User: The target is a Fis family transcriptional regulator from Burkholderiaceae: MSLENHLALAAVQAGAGGQAQMSCLLRVVYLAWFLRDVIPADVDIELVRQGERVLESCIERAVASRKWALQADELNIVGQILSLHDAQLAAAPSHQYVREWEQLQAFLKSGRASVLDS

The starting binder is a nanobody, numbered sequentially along its chain: QVQLVESGGGLVQAGGSLRLSCAASGRTYSILYMGWFRQAPGKERDIVAAIRLSTGKTYYADSVKGRFTISRDNAKNTVYLQMNSLKPEDTAVYYCNAFLLSPSSSDGYDSWGQGTQVTVSS

This is the structural model for those sequences.
């Protein structure tokens, strides 16, 4: 799981990404928020919101210009979220990961615009 | 676990219009984005338009802006591509695609339809 996430970011950094890598990275962004309580450090919702915005901007550019790439500052933001999520994966038992995944799915099913909107 | 079925392709004269439909079934709540790709003979499959299902925000390739409109009907789990002012270079197989929120790569990050042919005659 951690290796998969880092490979997705590396593919986008190399300009070899696509929609599958965006889906993988968006999963990480949303789960970083839902697993915020499994580590003692506070998770900054604004970092997570930046991750979502960065990935959405990448999708927008890729649709317009066919380039599935993140800019240097965008890579840094997504990289911070991946490092945060690595700590969450190391700390969370698998049943807790599944529970938070199910809660994320339930939220999406409710029809709300974004899990991160305030 | 998401299935996509396209319809609405066909033959149309240049300057004409066509509307594609893509119906989603299965775990449709896992879909973050839906979109349309196209592949002309000898070309790579390229994204044409996408829509974020939760917000309705739309994204378009530069080659189709102002001519194509992607829209959604969440009650029917369906997205549409309205194609106006069609040109011969729009001729391609059009594929519906869904970006999936999945717990791992083994569950898949995307789903694809079977494709529908659009042919624009001059």
């Amino acid at each position: 799981m951690s290796l998969e996430n880092h490979l997705a970011l590396a593919a986008v950094q190399a300009g070899a990404g696509g929609q599958a890598q965006m889906s993988c990275l968006l999963r990480v962004v949303y789960l970083a928020w839902f697993l915020r309580d499994v580590i003692p450090a506070d998770v900054d919702i604004e970092l997570v919101r930046q991750g979502e915005r960065v990935l959405e901007s990448c999708i927008e550019r890729a649709v317009a210009s066919r380039k599935w790439a993140l800019q240097a500052d965008e890579l840094n933001i997504v990289g911070q979220i991946l490092s945060l999520h690595d700590a969450q994966l190391a700390a969370a038992p698998s049943h807790q990961y599944v529970r938070e995944w199910e809660q994320l799915q339930a939220f999406l099913k409710s029809g709300r615009a974004s899990v991160l909107d305030s | 676990q998401v299935q996509l079925v396209e319809s609405g392709g066909g033959l149309v004269q240049a300057g004409g219009s066509l509307r594609l439909s893509c119906a989603a079934s299965g775990r449709t709540y896992s879909i973050l984005y839906m979109g349309w790709f196209r592949q002309a003979p000898g070309k790579e499959r390229d994204i044409v338009a996408a829509i974020r299902l939760s917000t309705g925000k739309t994204y378009y390739a530069d080659s189709v802006k102002g001519r194509f409109t992607i829209s959604r009907d969440n009650a029917k789990n369906t997205v549409y591509l309205q194609m106006n002012s069609l040109k011969p270079e729009d001729t391609a197989v059009y594929y519906c695609n869904a970006f999936l929120l999945s717990p791992s790569s083994s569950d898949g990050y995307d789903s694809w339809g079977q494709g529908t042919q659009v042919t624009v005659s001059s």

Expert: All structures and binding effects here are computed predictions, and none is measured.

User: The first trial changes the binder's serine 102 to alanine and tyrosine 109 to lysine, both in CDR3. Ser102 grazes the target's Arg27 and Trp101. Tyr109 hydrogen-bonds to Glu4, Ser23 and Arg27 and lies against Ala20 and Cys24. Is complex formation predicted to be favoured or disfavoured?

Expert: Disfavoured. Ala102 makes a backbone hydrogen bond to the target's Arg27, but Lys109 finds no lasting contact. Losing the tyrosine's network is the likely cost. The starting design remains the template, the running best on which each trial builds.

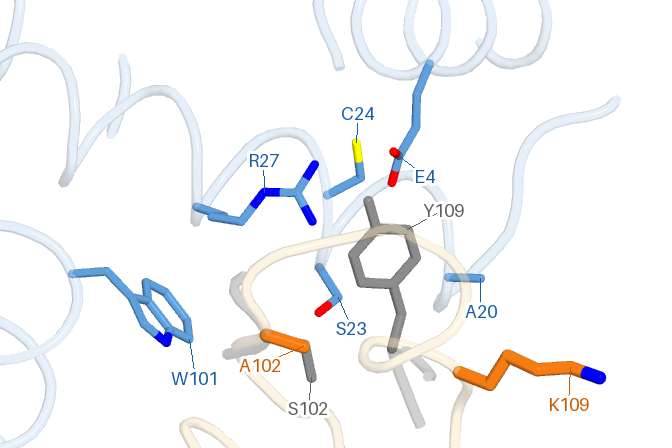
Tyrosine 109 to lysine and serine 102 to alanine, with old side chains gray, new ones orange, and target residues, including Glu4, Arg27 and Trp101, blue. In every panel, a dashed line is a polar contact in that particular model; only those that persist from model to model count as bonds in the text.

User: Is predicted binding worse or better when that lightly touching serine 102 goes to proline alone?

Expert: Worse. Proline still only grazes the target, while the binder's Pro103 and Ser105 lose backbone hydrogen bonds to the target's Arg27 and Glu4. Its rigid ring may shift this version of the loop.

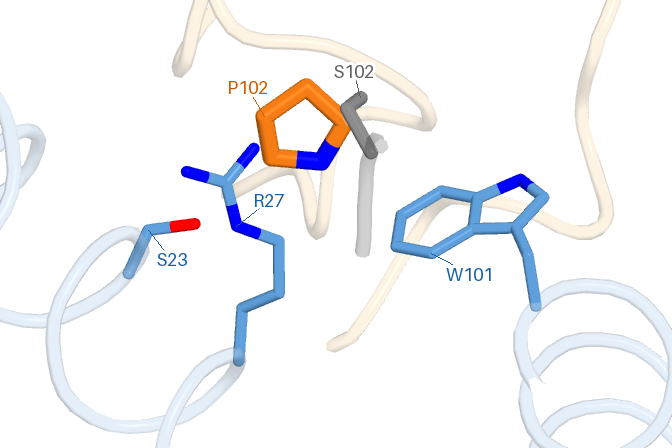
Serine 102 to proline, with target Ser23, Arg27 and Trp101.

User: Threonine 55, in CDR2, brushes the target's Ala113. Proline 103 rests on its Trp101 and hydrogen-bonds through the backbone to Arg27 and Tyr97. Predict the outcome of threonine 55 to tryptophan with proline 103 to aspartate.

Expert: Complex formation is predicted to be strongly disfavoured. Trp55 covers the target's Arg112 and Ala113, but Asp103 loses the backbone bonds. A charge against the target's Trp101 may be costly, though either change could be responsible.

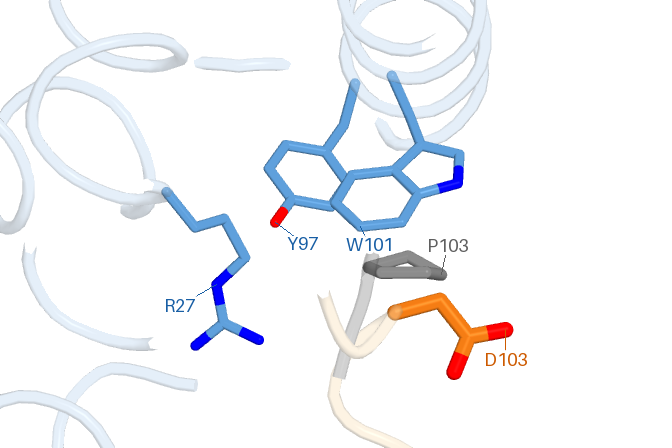
Proline 103 to aspartate, with target Arg27, Tyr97 and Trp101.

User: Take those same CDR3 residues, plus Gly108, which has no stable contact. Do serine 102 to proline, proline 103 to leucine and glycine 108 to glutamate enhance predicted binding?

Expert: No, it is about unaltered, and the template stays. Pro102's backbone bonds to the target's Arg27, Leu103 meets Leu104, Gln105 and Leu108, and Glu108 finds no partner. The binder's Leu32 and Arg52 lose the target's Tyr30, so gains and losses may cancel.

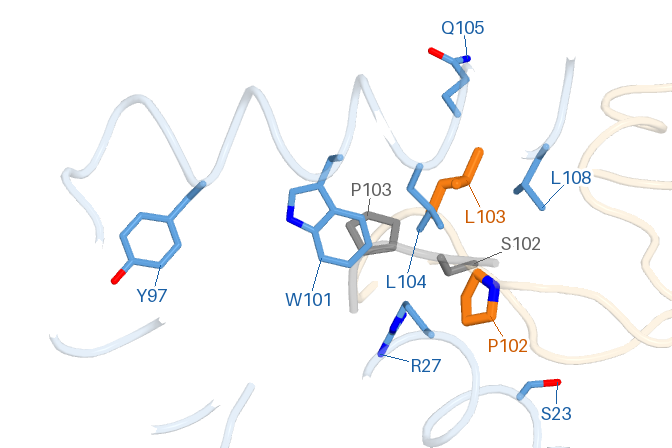
Proline 103 to leucine and serine 102 to proline, with target Arg27, Trp101, Leu104 and Leu108.

User: The binder's Ser54 hydrogen-bonds to the target's Ala113 backbone. Phe99 sits against Gln19, Ile59 and Trp68, and Leu101 against Arg27, Trp101 and Leu104. Do predictions favour or disfavour the complex with serine 54 to alanine, phenylalanine 99 to arginine and leucine 101 to serine?

Expert: They strongly disfavour it, and give no reliable binding arrangement. Making both hydrophobic CDR3 residues polar is a plausible cause.

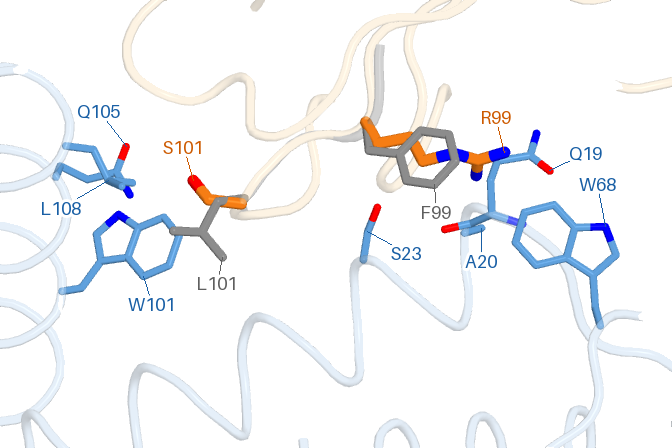
Leucine 101 to serine and phenylalanine 99 to arginine, laid onto the template's pose beside target Gln19, Trp68 and Trp101.

User: Next come tyrosine 33 to tryptophan, lysine 57 to arginine and leucine 101 to arginine. Tyr33, in CDR1, hydrogen-bonds to the target's Glu56 and touches Ile59. Lys57, in CDR2, skims Glu60, and Leu101 sits as before. Is predicted binding worse or better?

Expert: Far worse, and the binder cannot be placed with confidence. A charge in Leu101's largely hydrophobic site is one suspect, but it is not isolated.

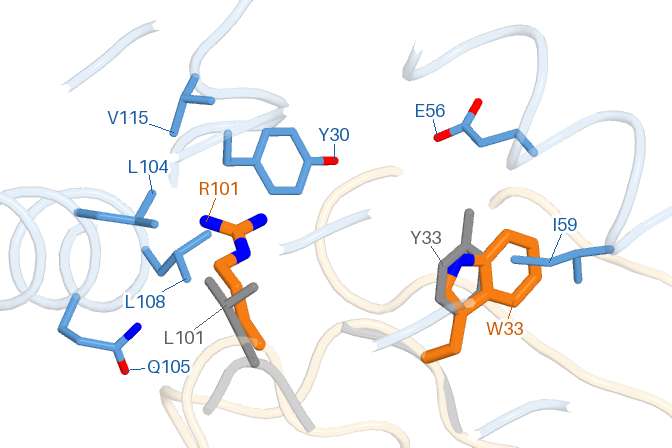
Leucine 101 to arginine and tyrosine 33 to tryptophan, laid onto the template's pose beside target Glu56, Ile59 and Leu104.

User: In CDR2, Thr55 and Lys57 make only light contacts, while Tyr59 lies on the target's Glu60 and Val63. Predict the outcome of threonine 55 to tyrosine, lysine 57 to asparagine and tyrosine 59 to histidine.

Expert: Complex formation is predicted to be heavily disfavoured. The pose is too uncertain for contacts to explain why.

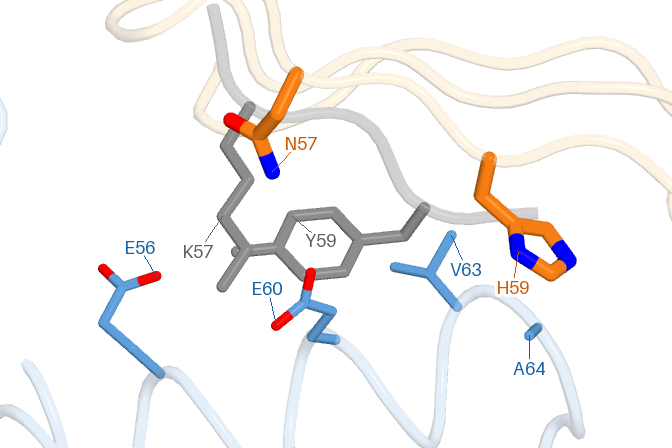
Tyrosine 59 to histidine and lysine 57 to asparagine, with target Glu56, Glu60 and Val63.

User: Back to Pro103, with its backbone bonds to the target's Arg27 and Tyr97. Does proline 103 to leucine alone enhance predicted binding?

Expert: No, it reduces it. Leucine reaches the target's Trp101, Leu104 and Leu108, but those backbone bonds go, as do the binder's Leu32 and Arg52 contacts with the target's Tyr30. Here the extra packing apparently fails to compensate.

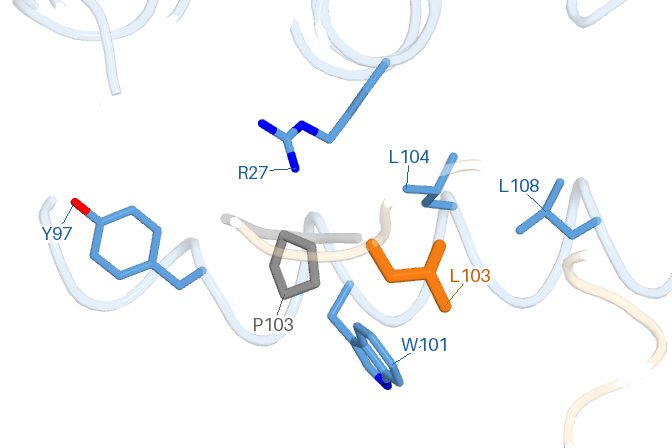
Proline 103 to leucine, with target Arg27, Trp101, Leu104 and Leu108.

User: Pair that same change with phenylalanine 99 to methionine, replacing the ring against the target's Gln19, Ile59 and Trp68. Is the modelled complex favoured or disfavoured?

Expert: Favoured, and both changes enter the template. Met99 contacts the target's Gln19, Met22, Ser23 and Ile59. Leu103 now keeps the backbone bond to Arg27 and rests on Tyr97 and Trp101. Only methionine distinguishes this from the previous trial, so its flexible chain may seat the leucine-bearing loop better.

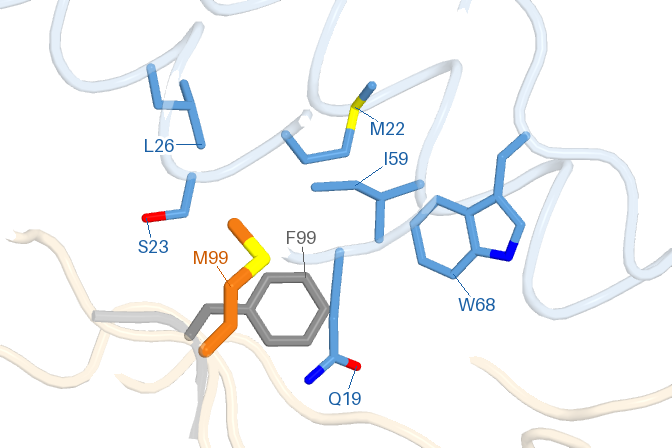
Phenylalanine 99 to methionine, with target Gln19, Met22, Ser23 and Ile59.

User: In this template, Tyr33 touches the target's Ile59, Tyr59 hydrogen-bonds to Glu56 and covers Glu60 and Val63, and Ser104 grazes Glu4 and Arg27. Is predicted binding worse or better with tyrosine 33 to lysine, tyrosine 59 to histidine and serine 104 to glutamine?

Expert: Much worse. Lys33 gains a salt bridge to the target's Glu56, but His59 lacks the hydrogen bond and Gln104 only brushes Arg27. The binder's Arg52 loses its bridge to Glu52, and Leu103 its bond to Arg27. The new charge pair seems not to offset these wider losses.

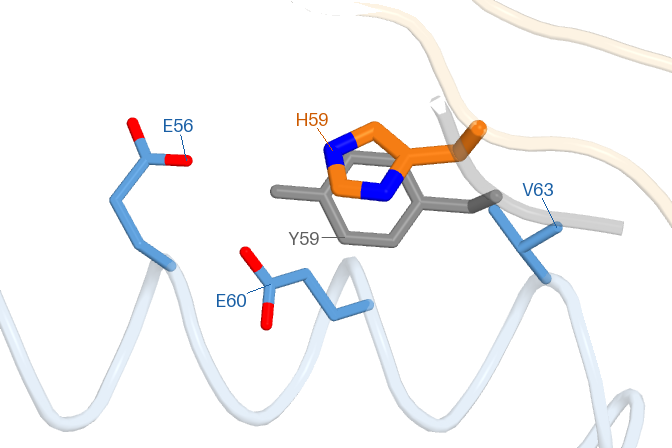
Tyrosine 59 to histidine, with target Glu56, Glu60 and Val63.

User: The binder's Leu100 and Ser102 make backbone hydrogen bonds to the target's Ser23 and Arg27, respectively. Predict the outcome of leucine 100 to glycine with serine 102 to proline.

Expert: Complex formation is predicted to be disfavoured. Both bonds survive, though the binder's Leu32 loses the target's Leu26, and Arg52 its bond to Tyr30. Glycine may loosen the loop, but the contacts settle little.

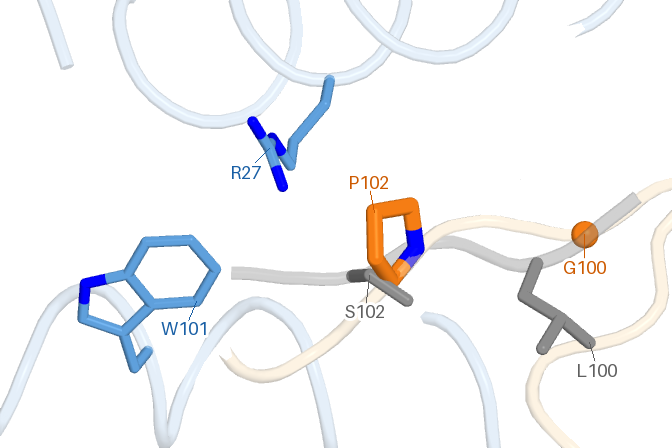
Serine 102 to proline and leucine 100 to glycine, with target Arg27 and Trp101.

User: Ser54 rests on the target's Ala113, and Gly108 still has no steady partner. Does serine 54 to alanine with glycine 108 to glutamate enhance predicted binding?

Expert: No, it reduces it. Ala54 keeps the contact and Glu108 makes none. With so little changing at the interface, the cause is unclear.

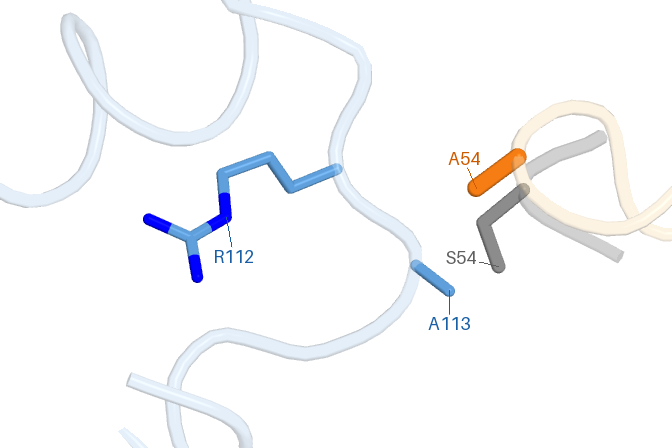
Serine 54 to alanine, with target Arg112 and Ala113.

User: Tyr109 hydrogen-bonds to the target's Glu4 and Arg27 and covers Ala20, Ser23 and Cys24. Is complex formation predicted to be favoured or disfavoured by tyrosine 109 to serine?

Expert: Disfavoured. Only the contact with Ala20 remains. Serine has a hydroxyl too, but probably lacks the reach to use it and the ring to cover this helix.

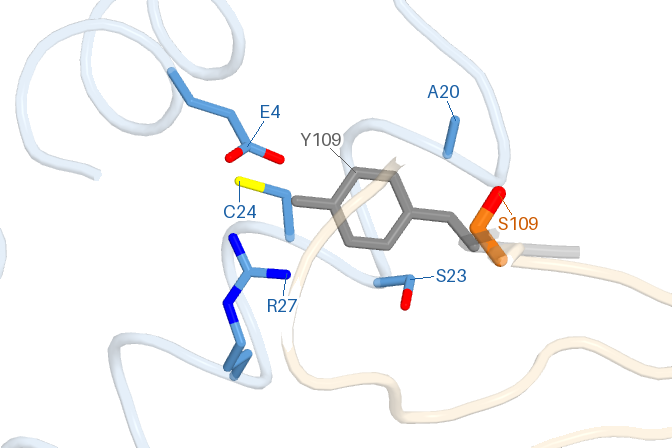
Tyrosine 109 to serine, with target Glu4, Ala20, Ser23, Cys24 and Arg27.

User: Tyr29, in CDR1, leans on the target's Gln105 and Lys109. Arg52, in CDR2, forms salt bridges with Glu52 and Glu56 and hydrogen-bonds to Tyr30. Is predicted binding worse or better with tyrosine 29 to phenylalanine and arginine 52 to aspartate?

Expert: Far worse. Phe29 preserves the packing, while Asp52 loses those bonds and puts a negative charge beside the target's Glu56. Repulsion is the likely explanation, although the changes come together.

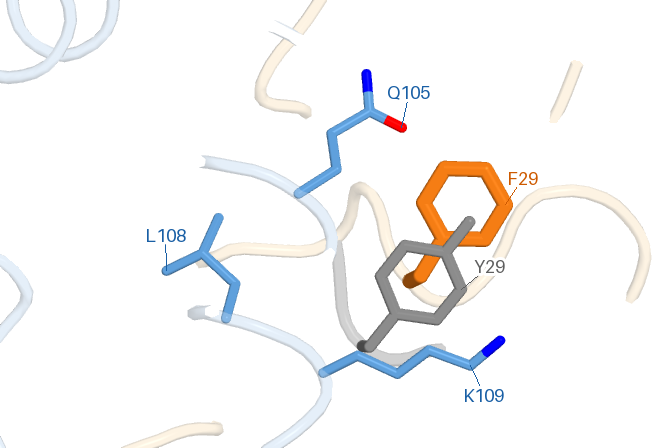
Tyrosine 29 to phenylalanine, with target Gln105, Leu108 and Lys109.

User: Predict the outcome of tyrosine 59 to alanine, removing the side chain that bonds to the target's Glu56 and covers Glu60 and Val63.

Expert: Complex formation is predicted to be favoured, and Ala59 joins the template. It loses the hydrogen bond but still touches Glu60 and Val63, and the binder's Lys57 now settles against Glu60. A small side chain may let CDR2 fit more closely.

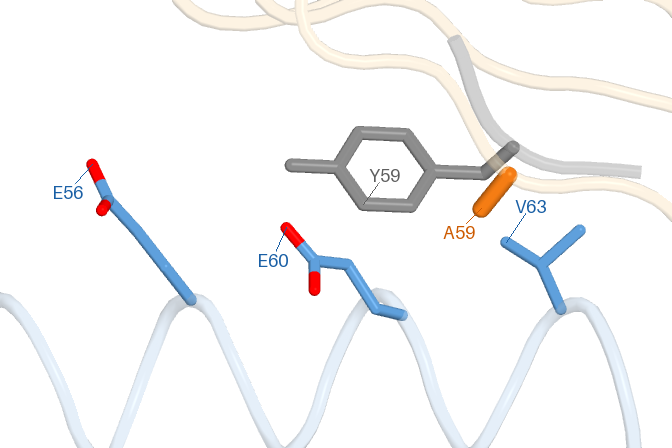
Tyrosine 59 to alanine, with target Glu56, Glu60 and Val63.

User: Ser30, in CDR1, has no lasting contact. Ser54 now hydrogen-bonds to the target's Ala113 backbone, and Ser102's backbone bonds to Arg27. Do serine 30 to leucine, serine 54 to alanine and serine 102 to proline enhance predicted binding?

Expert: Yes, and all three are carried forward. Leu30 grazes the target's Leu108, Ala54 rests on Ala113, and Pro102 keeps its bond. The binder's Arg52 trades Tyr30 and Glu52 for the Ala113 backbone, while its Leu101 and Leu103 gain contact with the target's Leu108 and Leu104. Better hydrophobic packing may explain it. Ala54 and Pro102 both appear in earlier losing variants, so context seems to matter, and no single change earns the credit.

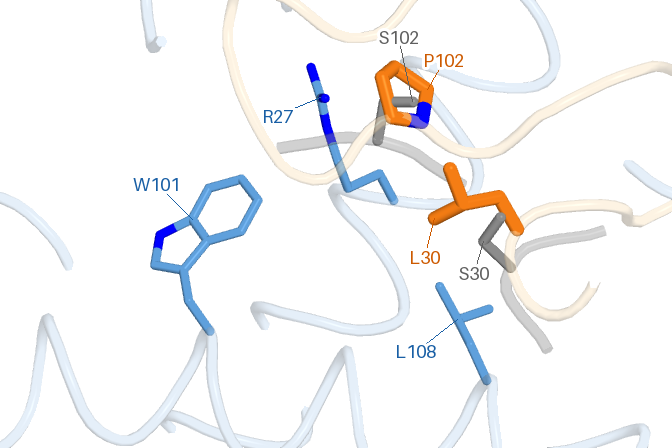
Serine 102 to proline and serine 30 to leucine, with target Arg27, Trp101 and Leu108.

User: Leu100 bonds to the target's Ser23 through its backbone. Is the modelled complex favoured or disfavoured by leucine 100 to glutamine?

Expert: Neither; it is about the same, so leucine stays. Glutamine keeps the bond, probably because the main chain makes it.

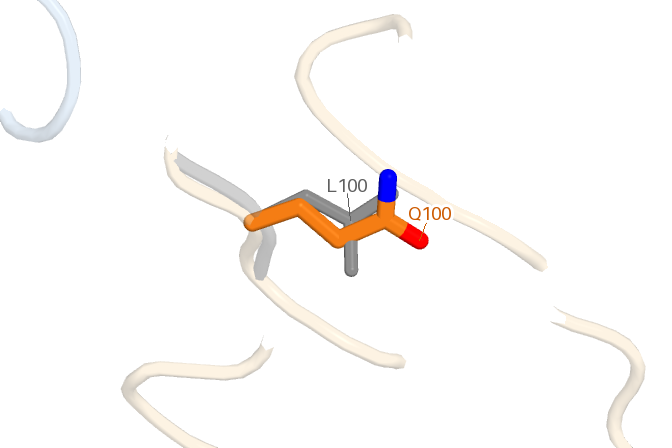
Leucine 100 to glutamine, with no target residue close enough to draw.

User: Pro102 holds the target's Arg27 by a backbone bond. Is predicted binding worse or better with proline 102 to phenylalanine?

Expert: Much worse. Phe102 keeps that bond, adds one to the target's Ser23 and presses on Arg27, while the binder's Leu103 loses Gln105. These contacts do not explain the drop; the bulky ring may strain the loop.

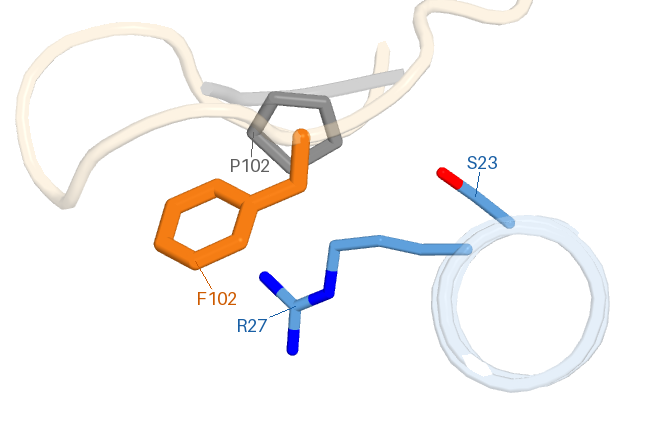
Proline 102 to phenylalanine, with target Ser23 and Arg27.

User: Leu100 has its backbone bond to the target's Ser23, and Tyr109 its hydrogen bonds to Glu4 and Arg27. Predict the outcome of leucine 100 to tryptophan with tyrosine 109 to phenylalanine.

Expert: Complex formation is predicted to be strongly disfavoured. Trp100 keeps its bond. Phe109 still covers the target's Ala20, Ser23 and Cys24 but loses the hydrogen bonds. The missing hydroxyl probably matters, though tryptophan's bulk could contribute.

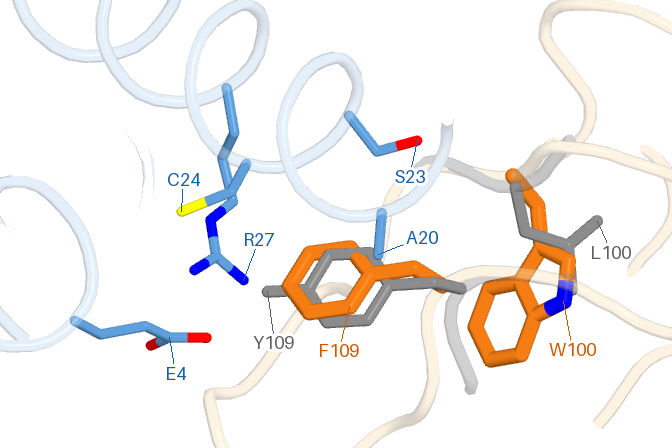
Tyrosine 109 to phenylalanine and leucine 100 to tryptophan, with target Glu4, Ala20, Ser23, Cys24 and Arg27.

User: Which design is best overall?

Expert: The template carrying Leu30, Ala54, Ala59, Met99, Pro102 and Leu103. It has a confidently modelled interface and is predicted to bind far better than the start: QVQLVESGGGLVQAGGSLRLSCAASGRTYLILYMGWFRQAPGKERDIVAAIRLATGKTAYADSVKGRFTISRDNAKNTVYLQMNSLKPEDTAVYYCNAMLLPLSSSDGYDSWGQGTQVTVSS

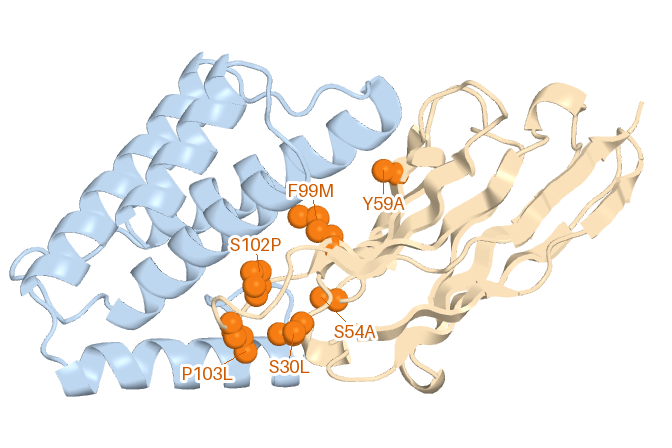
The whole final complex, with the target pale blue, the binder pale orange, and side chains that differ from the start as orange spheres.

User: What does this target want from a binder?

Expert: The predictions favour a CDR3 that combines hydrophobic packing with backbone hydrogen bonds. The binder's flexible Met99 lies against the target's Met22 and Ile59. Its Leu101 and Leu103 cover the patch around the target's Leu104 and Leu108, though Leu103 alone is unfavourable. The backbone at binder positions 100 and 102 holds the target's Ser23 and Arg27. Position 109 favours tyrosine, with a ring for Ala20 and Cys24 and a hydroxyl for Glu4 and Arg27.

In CDR2, they favour positive Arg52 and Lys57 facing the target's Glu56 and Glu60, with small alanine at 59. The binder's Tyr29 and Tyr33 rest on the target's Leu108 and Ile59, while framework Asp46 and Ile47 meet Arg66 and Val63, although those framework positions are never varied.

The predictions argue against a bulky ring at binder position 102 and against replacing Tyr109. Less certainly, because the changes come in groups, they disfavour a negative charge at 52 or 103 and polar or charged side chains at 99 and 101.